# Nanobody edits against an Oscillospiraceae histidine kinase

Target sequence: MDTAIKDGDFQTNGSGLPVRISGAQELLQRVMFRLTVKKGSFFYDQQLGSRLYTLKGSYGNREALSETAMQMVREALKPMAEVTPLGVRAGMTGPDQLSLTVSLLADRKQMELEVLI

Starting nanobody, numbered sequentially: QVQLQESGGGLVQAGGSLRLSCAASGNLFGVLAMGWYRQAPGKEREFVAGILFTGKLYYADSVKGRFTISRDNAKNTVYLQMNSLKPEDTAVYYCAVEKLLSARIGAGKHYWGQGTQVTVSS

In silico complex, binder last:
Amino acid sequence: MDTAIKDGDFQTNGSGLPVRISGAQELLQRVMFRLTVKKGSFFYDQQLGSRLYTLKGSYGNREALSETAMQMVREALKPMAEVTPLGVRAGMTGPDQLSLTVSLLADRKQMELEVLI
Amino acid sequence: QVQLQESGGGLVQAGGSLRLSCAASGNLFGVLAMGWYRQAPGKEREFVAGILFTGKLYYADSVKGRFTISRDNAKNTVYLQMNSLKPEDTAVYYCAVEKLLSARIGAGKHYWGQGTQVTVSS
């Protein structure tokens, strides 16, 4: 299982220069855009993004939070036929910061990415 | 940090054509969109054309059918082909990039070039 984005930061090759994006990494970048952009806020495309930002400040039952987040992930990724969301695991990285670990299947490969809210 | 270098502006007669180029360099991971804005004297900066990471193209109504945006991914360069130019197209044209800095909600940022003057004489 590969983690392409961790702690809210993009991964680099250690040189500080942009990583050359392969097909799988290009796909993961598009997933990240659709999960991280607030739906309705992107000037060019009002349908791009997710409602995950609405989960900020949620606390308590992590299983219920994960189920709600999963619904929002499915909505955001619906235009991408090449990926299948597998699950979302919610955690708190601080009193005001929610961490969502999204698992997905793309081209028979399982991947994870972390989205911070 | 993204650096944008514009070129291709100049003086042209009405009905003429110009092609603007914008070469992007630096850390280009996370770029959502590249495009062109313009600002005429005494007016607010306005959107002209844009290209999304999906390849989808957008145009302001005032330039549809006359301007074409394109991108060369190998050169990280965006072009604006401007045909059938009118005096109303006279402005400083700015290249812009919208980029996500991290996978944190709200981490978007715009980068701007220094601008290139386009002057269309009647």

All structures and changes in binding described here are computed, and none has been checked by measurement.

## Round 1: I105V

I105 lies in CDR3 of the starting design, whose placement on the target is too uncertain to assign contacts. The calculation is essentially indifferent to valine here. Removing one carbon leaves the placement unresolved, and the starting design remains the incumbent.

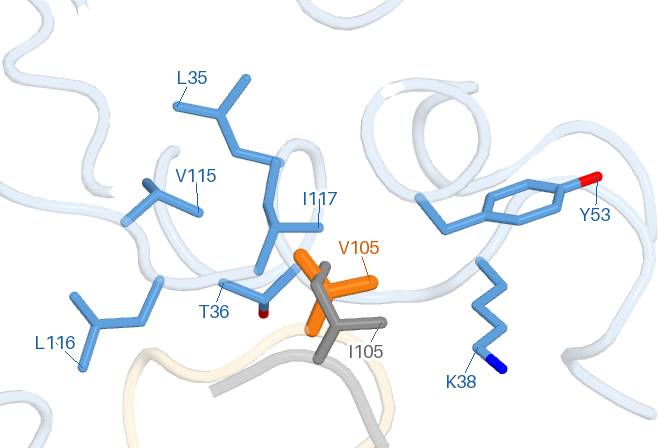
I105V near target T36, K38, Y53 and L116, with the old side chain gray, the new one orange and target residues blue. These views use one predicted model apiece and draw its polar contacts as dashes; the text follows the consensus of the predictions, so the two can differ.

## Round 2: G30F

G30, in CDR1, likewise has no assignable contacts. With phenylalanine, predicted binding is about unchanged, and the edit is set aside. The model does, however, place F30 against target I5, F10, Q29, M32 and F33, with a backbone hydrogen bond to Q29.

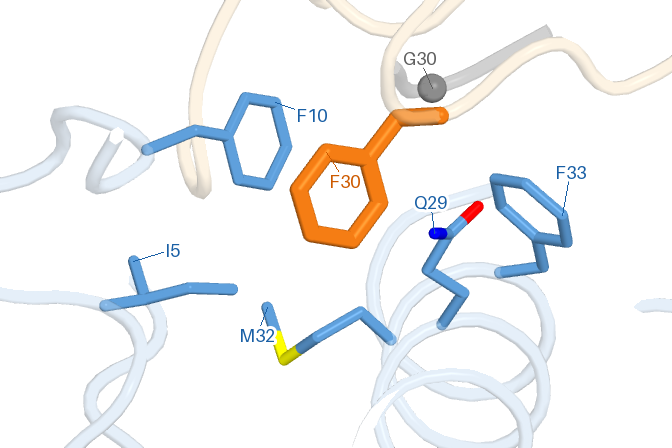
G30F with target I5, F10, Q29, M32 and F33.

## Round 3: G30F + I105V

The CDR1 and CDR3 edits are now combined on the starting design. The pair is favored by the calculation and becomes the incumbent.

F30 rests on target F10, Q29, M32 and F33, keeping the hydrogen bond to Q29. V105 meets target T36 and Y53 and forms a backbone-to-backbone hydrogen bond with strand residue L116. Neither edit suffices alone, so the two loops may need to anchor together.

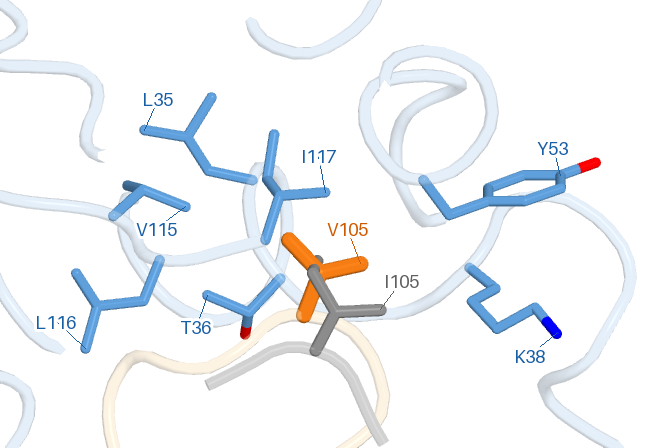
I105V with target T36, K38, Y53 and L116.

## Round 4: A103L

In CDR3, A103 sits against target G8 and makes main-chain hydrogen bonds with G8 and L116. Leucine brings a predicted loss. The binding position becomes uncertain, perhaps because such closely paired backbones leave little room for a larger side chain.

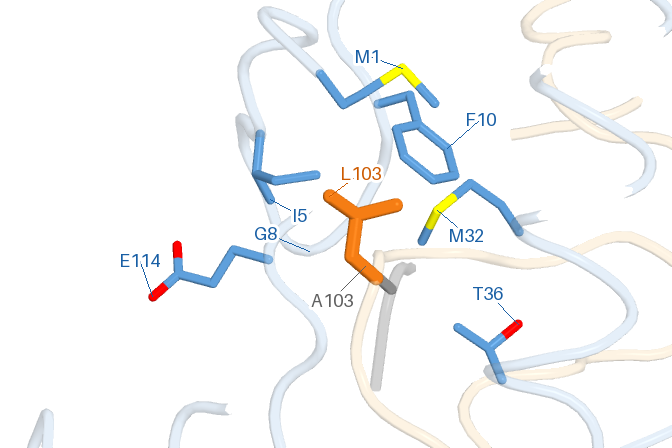
A103L near target I5, G8, F10 and M32.

## Round 5: S102Y

The neighboring CDR3 residue, S102, only grazes target G8 and F10. Tyrosine is strongly disfavored by the calculation, and no reliable complex emerges. An aromatic ring may be too bulky for this turn of the loop.

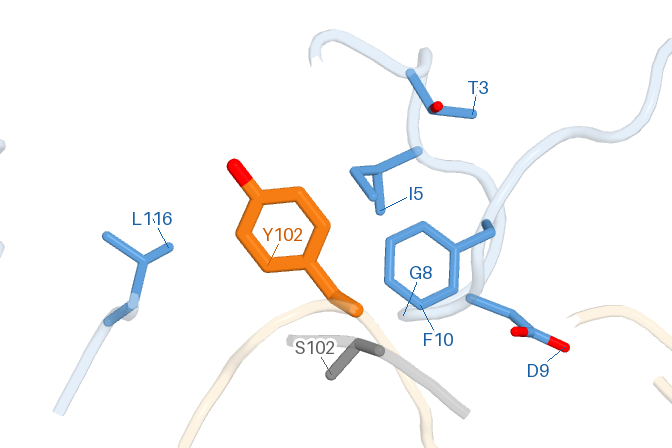
S102Y near target G8, D9 and F10.

## Round 6: L52F

The binder's L52, in CDR2, lies against target loop residues F42 and Y44. Phenylalanine underperforms in silico, leaving the docking in doubt. Both side chains are hydrophobic, so shape is the likelier problem: a rigid ring may not fit where leucine does.

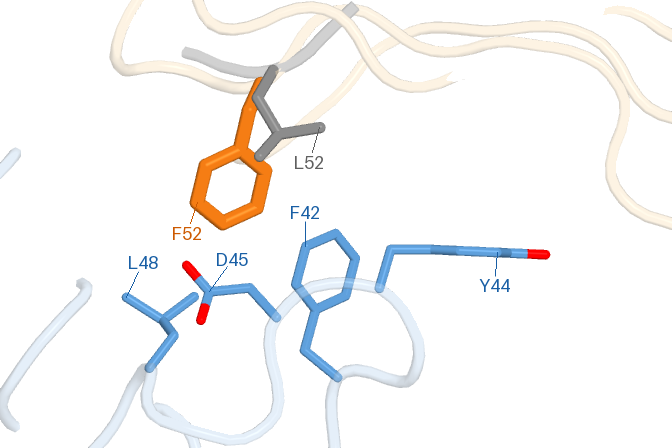
L52F with target F42, Y44, D45 and L48.

## Round 7: F53Q

F53 in CDR2 contacts target R30, F33 and L48. Replacing it with glutamine is expected to reduce affinity. Q53 retains only the F33 contact, and the binder's F30 loses its hydrogen bond to target Q29. The broad nonpolar ring probably bridges the helix and L48 in a way a polar amide cannot.

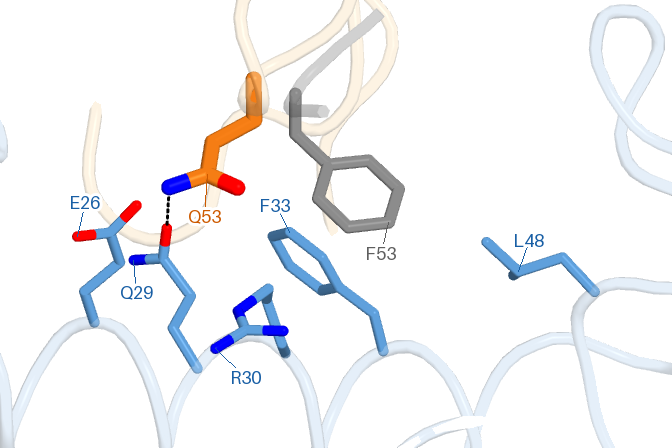
F53Q with target R30, F33 and L48.

## Round 8: F30N

F30 covers target F10, Q29, M32 and F33 from CDR1. Asparagine is computed to be unfavorable, and the model no longer settles on a placement. A small polar side chain is probably a poor partner for this largely hydrophobic patch.

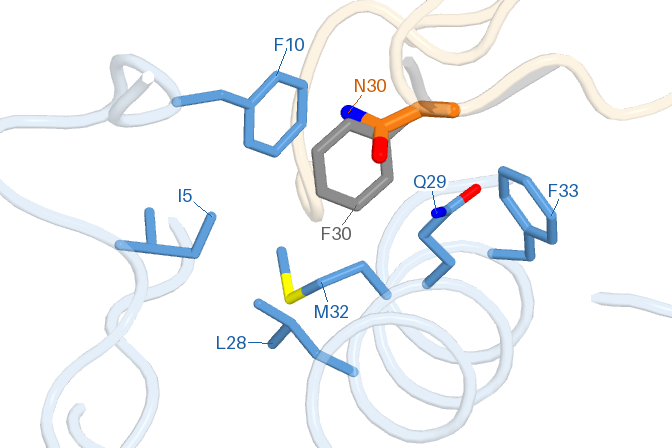
F30N laid onto the earlier design's pose, near target F10, Q29, M32 and F33.

## Round 9: V31F + L101V

V31 in CDR1 brushes target Q29 and F33, while L101 in CDR3 makes marginal contact with target F10. Together the edits give a predicted loss and an unresolved interface. Crowding by the new ring is plausible, but this round cannot separate the two changes.

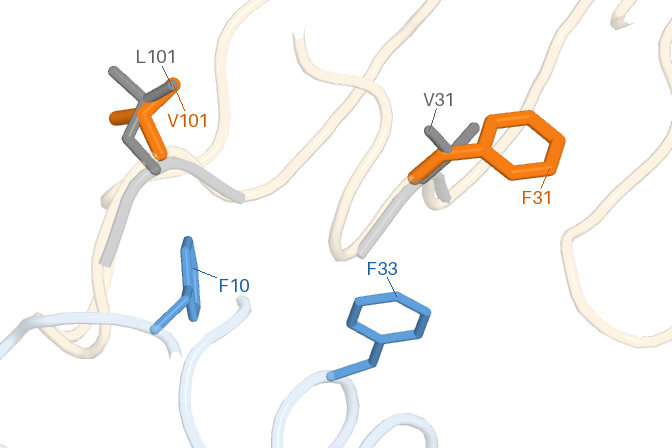
V31F + L101V near target F10 and F33.

## Round 10: N27H

N27 in CDR1 has no persistent partner on the target. Histidine performs about equally in silico, so the incumbent stays. H27 reaches target G16, but this peripheral contact appears to add little.

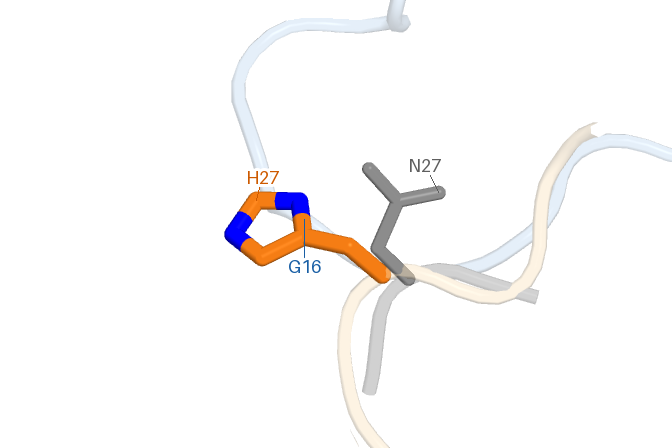
N27H with target G16.

## Round 11: S102F

Phenylalanine now replaces S102, the CDR3 residue that lightly touches target G8 and F10. The calculation disfavors it and yields no dependable arrangement. Since both aromatics lose, ring bulk is a better explanation than tyrosine's hydroxyl alone.

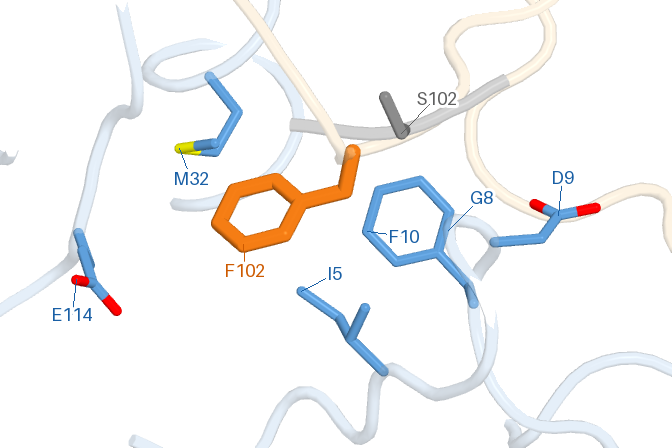
S102F near target G8, D9 and F10.

## Round 12: V31G

This edit removes the CDR1 side chain that skims target Q29 and F33. The predicted loss is large, and the binding mode becomes unclear. Such light contacts do not explain the size of the effect; valine may help hold the loop in shape.

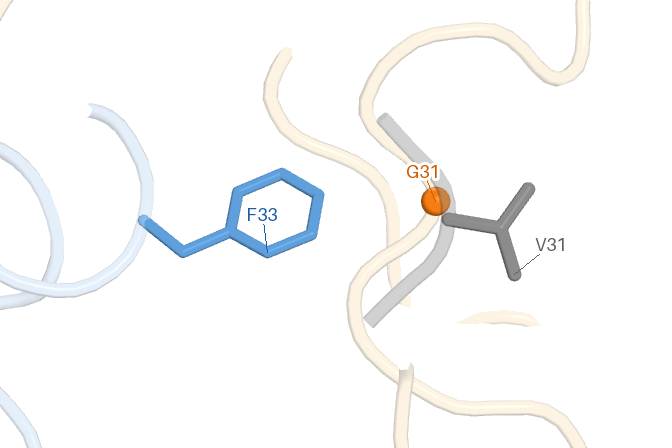
V31G near target F33.

## Round 13: A33P

The binder's A33, in CDR1, nestles against target F42 and Y44. Proline is computed to be strongly unfavorable, with no trustworthy docking. It removes a backbone NH and restricts the chain's geometry, which could distort the base of the loop.

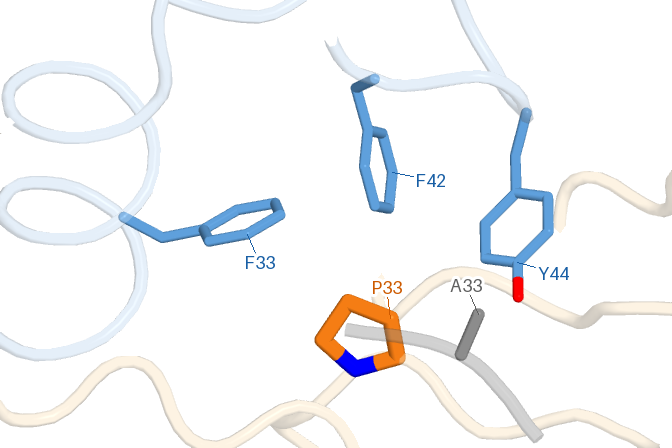
A33P with target F33, F42 and Y44.

## Round 14: L32I

L32 reaches from CDR1 to target F33, V37 and F42. Its isomer isoleucine is expected to reduce affinity sharply, and the placement turns ambiguous. With size and hydrophobicity preserved, the result suggests that this site needs leucine's particular reach and branching.

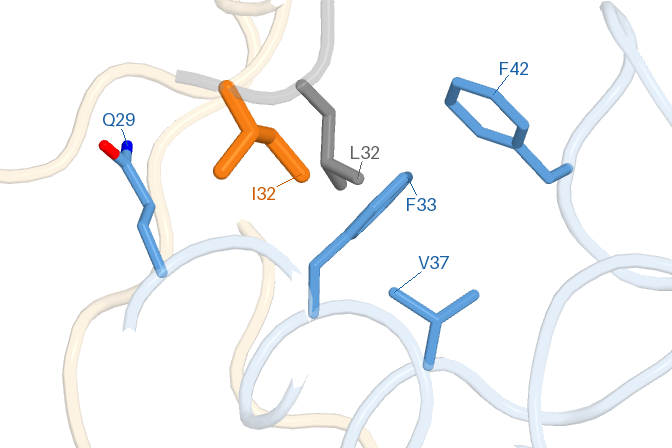
L32I with target F33, V37 and F42.

## Round 15: F30L + L101Y

F30 in CDR1 spans target F10, Q29, M32 and F33, and L101 in CDR3 is at the edge of target F10. The pair shows no clear predicted gain or loss and is not kept.

L30 preserves the Q29 hydrogen bond and the Q29 and F33 contacts, but gives up F10 and M32. The binder's F29 gains contact with target Q29, while Y101 finds no stable partner. Set beside F30N, this suggests that position 30 needs a sizable hydrophobic group, though not necessarily a ring.

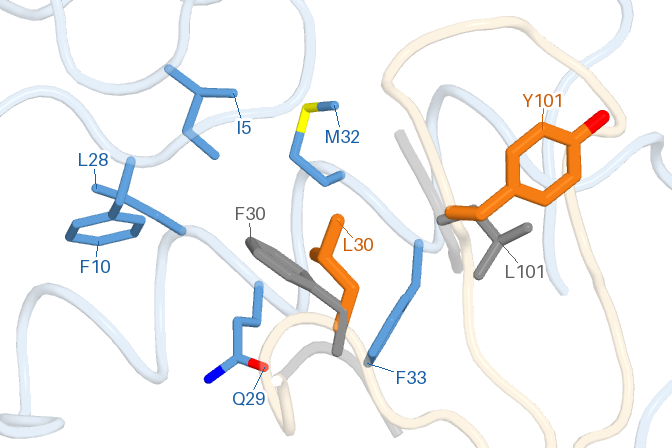
F30L + L101Y with target F10, Q29, M32 and F33.

## Round 16: L32A + L101A

Two leucines are shortened: L32 in CDR1, which meets target F33, V37 and F42, and L101 in CDR3, which grazes target F10. The variant underperforms badly in silico and has no well-defined position. Lost packing at L32 would agree with round 14, although neither alanine is tested alone.

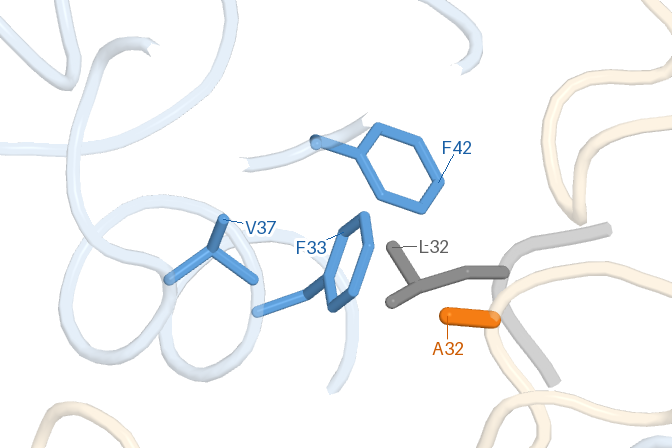
L32A near target F33, V37 and F42.

## Round 17: A103V + V105T

Both CDR3 residues hydrogen-bond to the backbone of target L116. A103 also engages target G8, and V105 contacts target T36 and Y53. The result is a large predicted loss with uncertain docking. Valine may crowd position 103, as leucine seems to, and threonine puts a hydroxyl into a packing site. Either could be responsible.

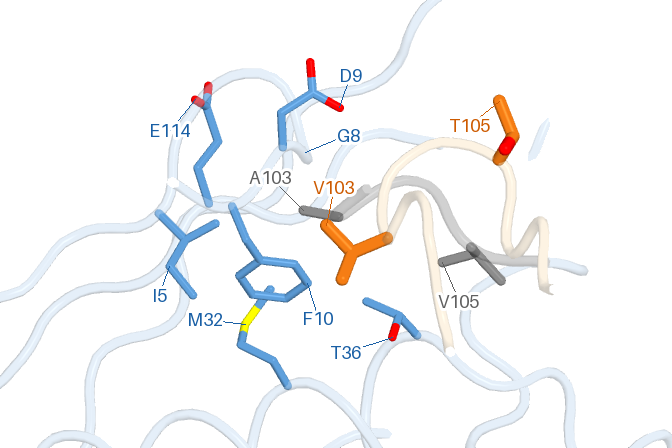
A103V + V105T near target G8, F10, M32 and T36.

## Round 18: G108F

G108 in CDR3 makes no consistent contact with the target. Phenylalanine is strongly favored by the calculation, and this variant becomes the incumbent.

F108 settles against target F33, T36 and V37, probably burying nonpolar surface that glycine cannot cover. The wider interface shifts too. Binder F29, L100 and V105 gain contacts with target Q25, T36 and K38, respectively, while binder L32, A33 and F47 lose those with target F42, Y44 and F43. Some of the benefit may come from this reseating.

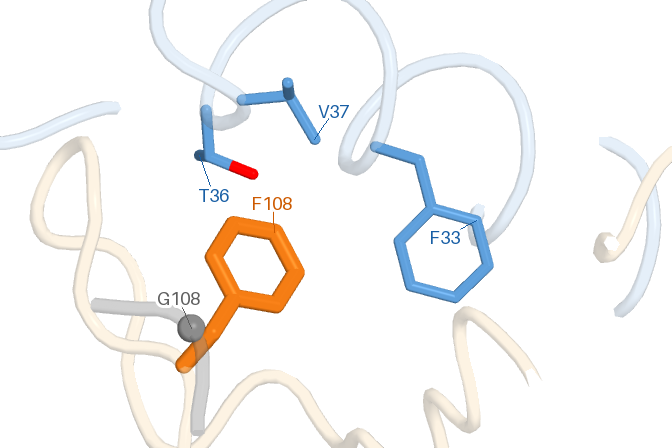
G108F with target F33, T36 and V37.

## Round 19: L101V

In the new incumbent, L101 in CDR3 has no lasting target contact. Valine is expected to enhance affinity and is carried forward. V101 has no steady partner either, so contacts do not explain the gain; an effect on loop shape is possible. The result casts suspicion on V31F in round 9, though that round uses a different background.

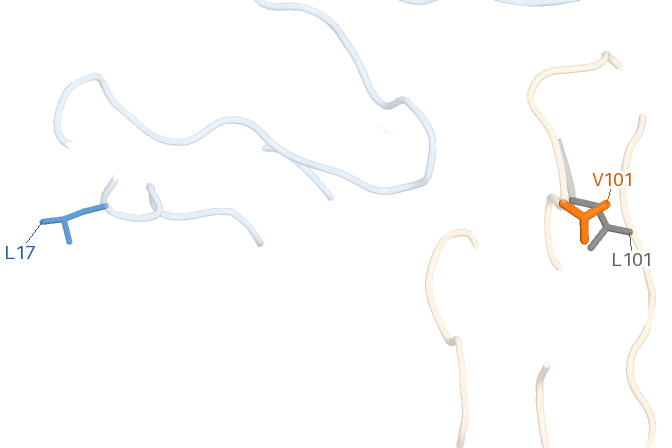
L101V near target L17.

## The final design: G30F + L101V + I105V + G108F

The best design overall is that of round 19. It shows a large predicted gain over the start and has a confidently modelled interface.

Final sequence: QVQLQESGGGLVQAGGSLRLSCAASGNLFFVLAMGWYRQAPGKEREFVAGILFTGKLYYADSVKGRFTISRDNAKNTVYLQMNSLKPEDTAVYYCAVEKLVSARVGAFKHYWGQGTQVTVSS

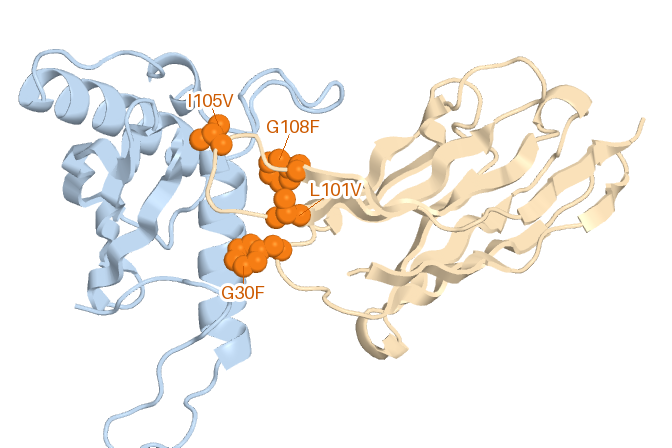
The final complex, with the target pale blue, the binder pale orange and side chains that differ from the start as orange spheres.

## What this target wants from a binder

The predictions favor hydrophobic coverage of the target helix around F33, which binder F30, L32, F53 and F108 all touch. They support a sizable nonpolar residue at binder position 30, leucine specifically at 32, and phenylalanine at 53 and 108. Binder L52 and Y58, with framework F47, cover the adjoining target loop at F42, Y44 and L48, and leucine is preferred to phenylalanine at 52.

In CDR3, the modelled interface also relies on backbone hydrogen bonds, from binder A103 and V105 to target L116 and from binder G106 to target T36. The calculations favor small residues at 102 and 103, valine at 105 alongside F30, and valine at 101 once F108 is present.

The binder changes they argue against are aromatics at 102, added bulk at 103, polar amides at 30 or 53, glycine at 31, isoleucine at 32 and proline at 33. Sparse contact is no assurance that a position is free to change: S102 and V31 hardly touch the target, yet editing either can bring a large predicted loss.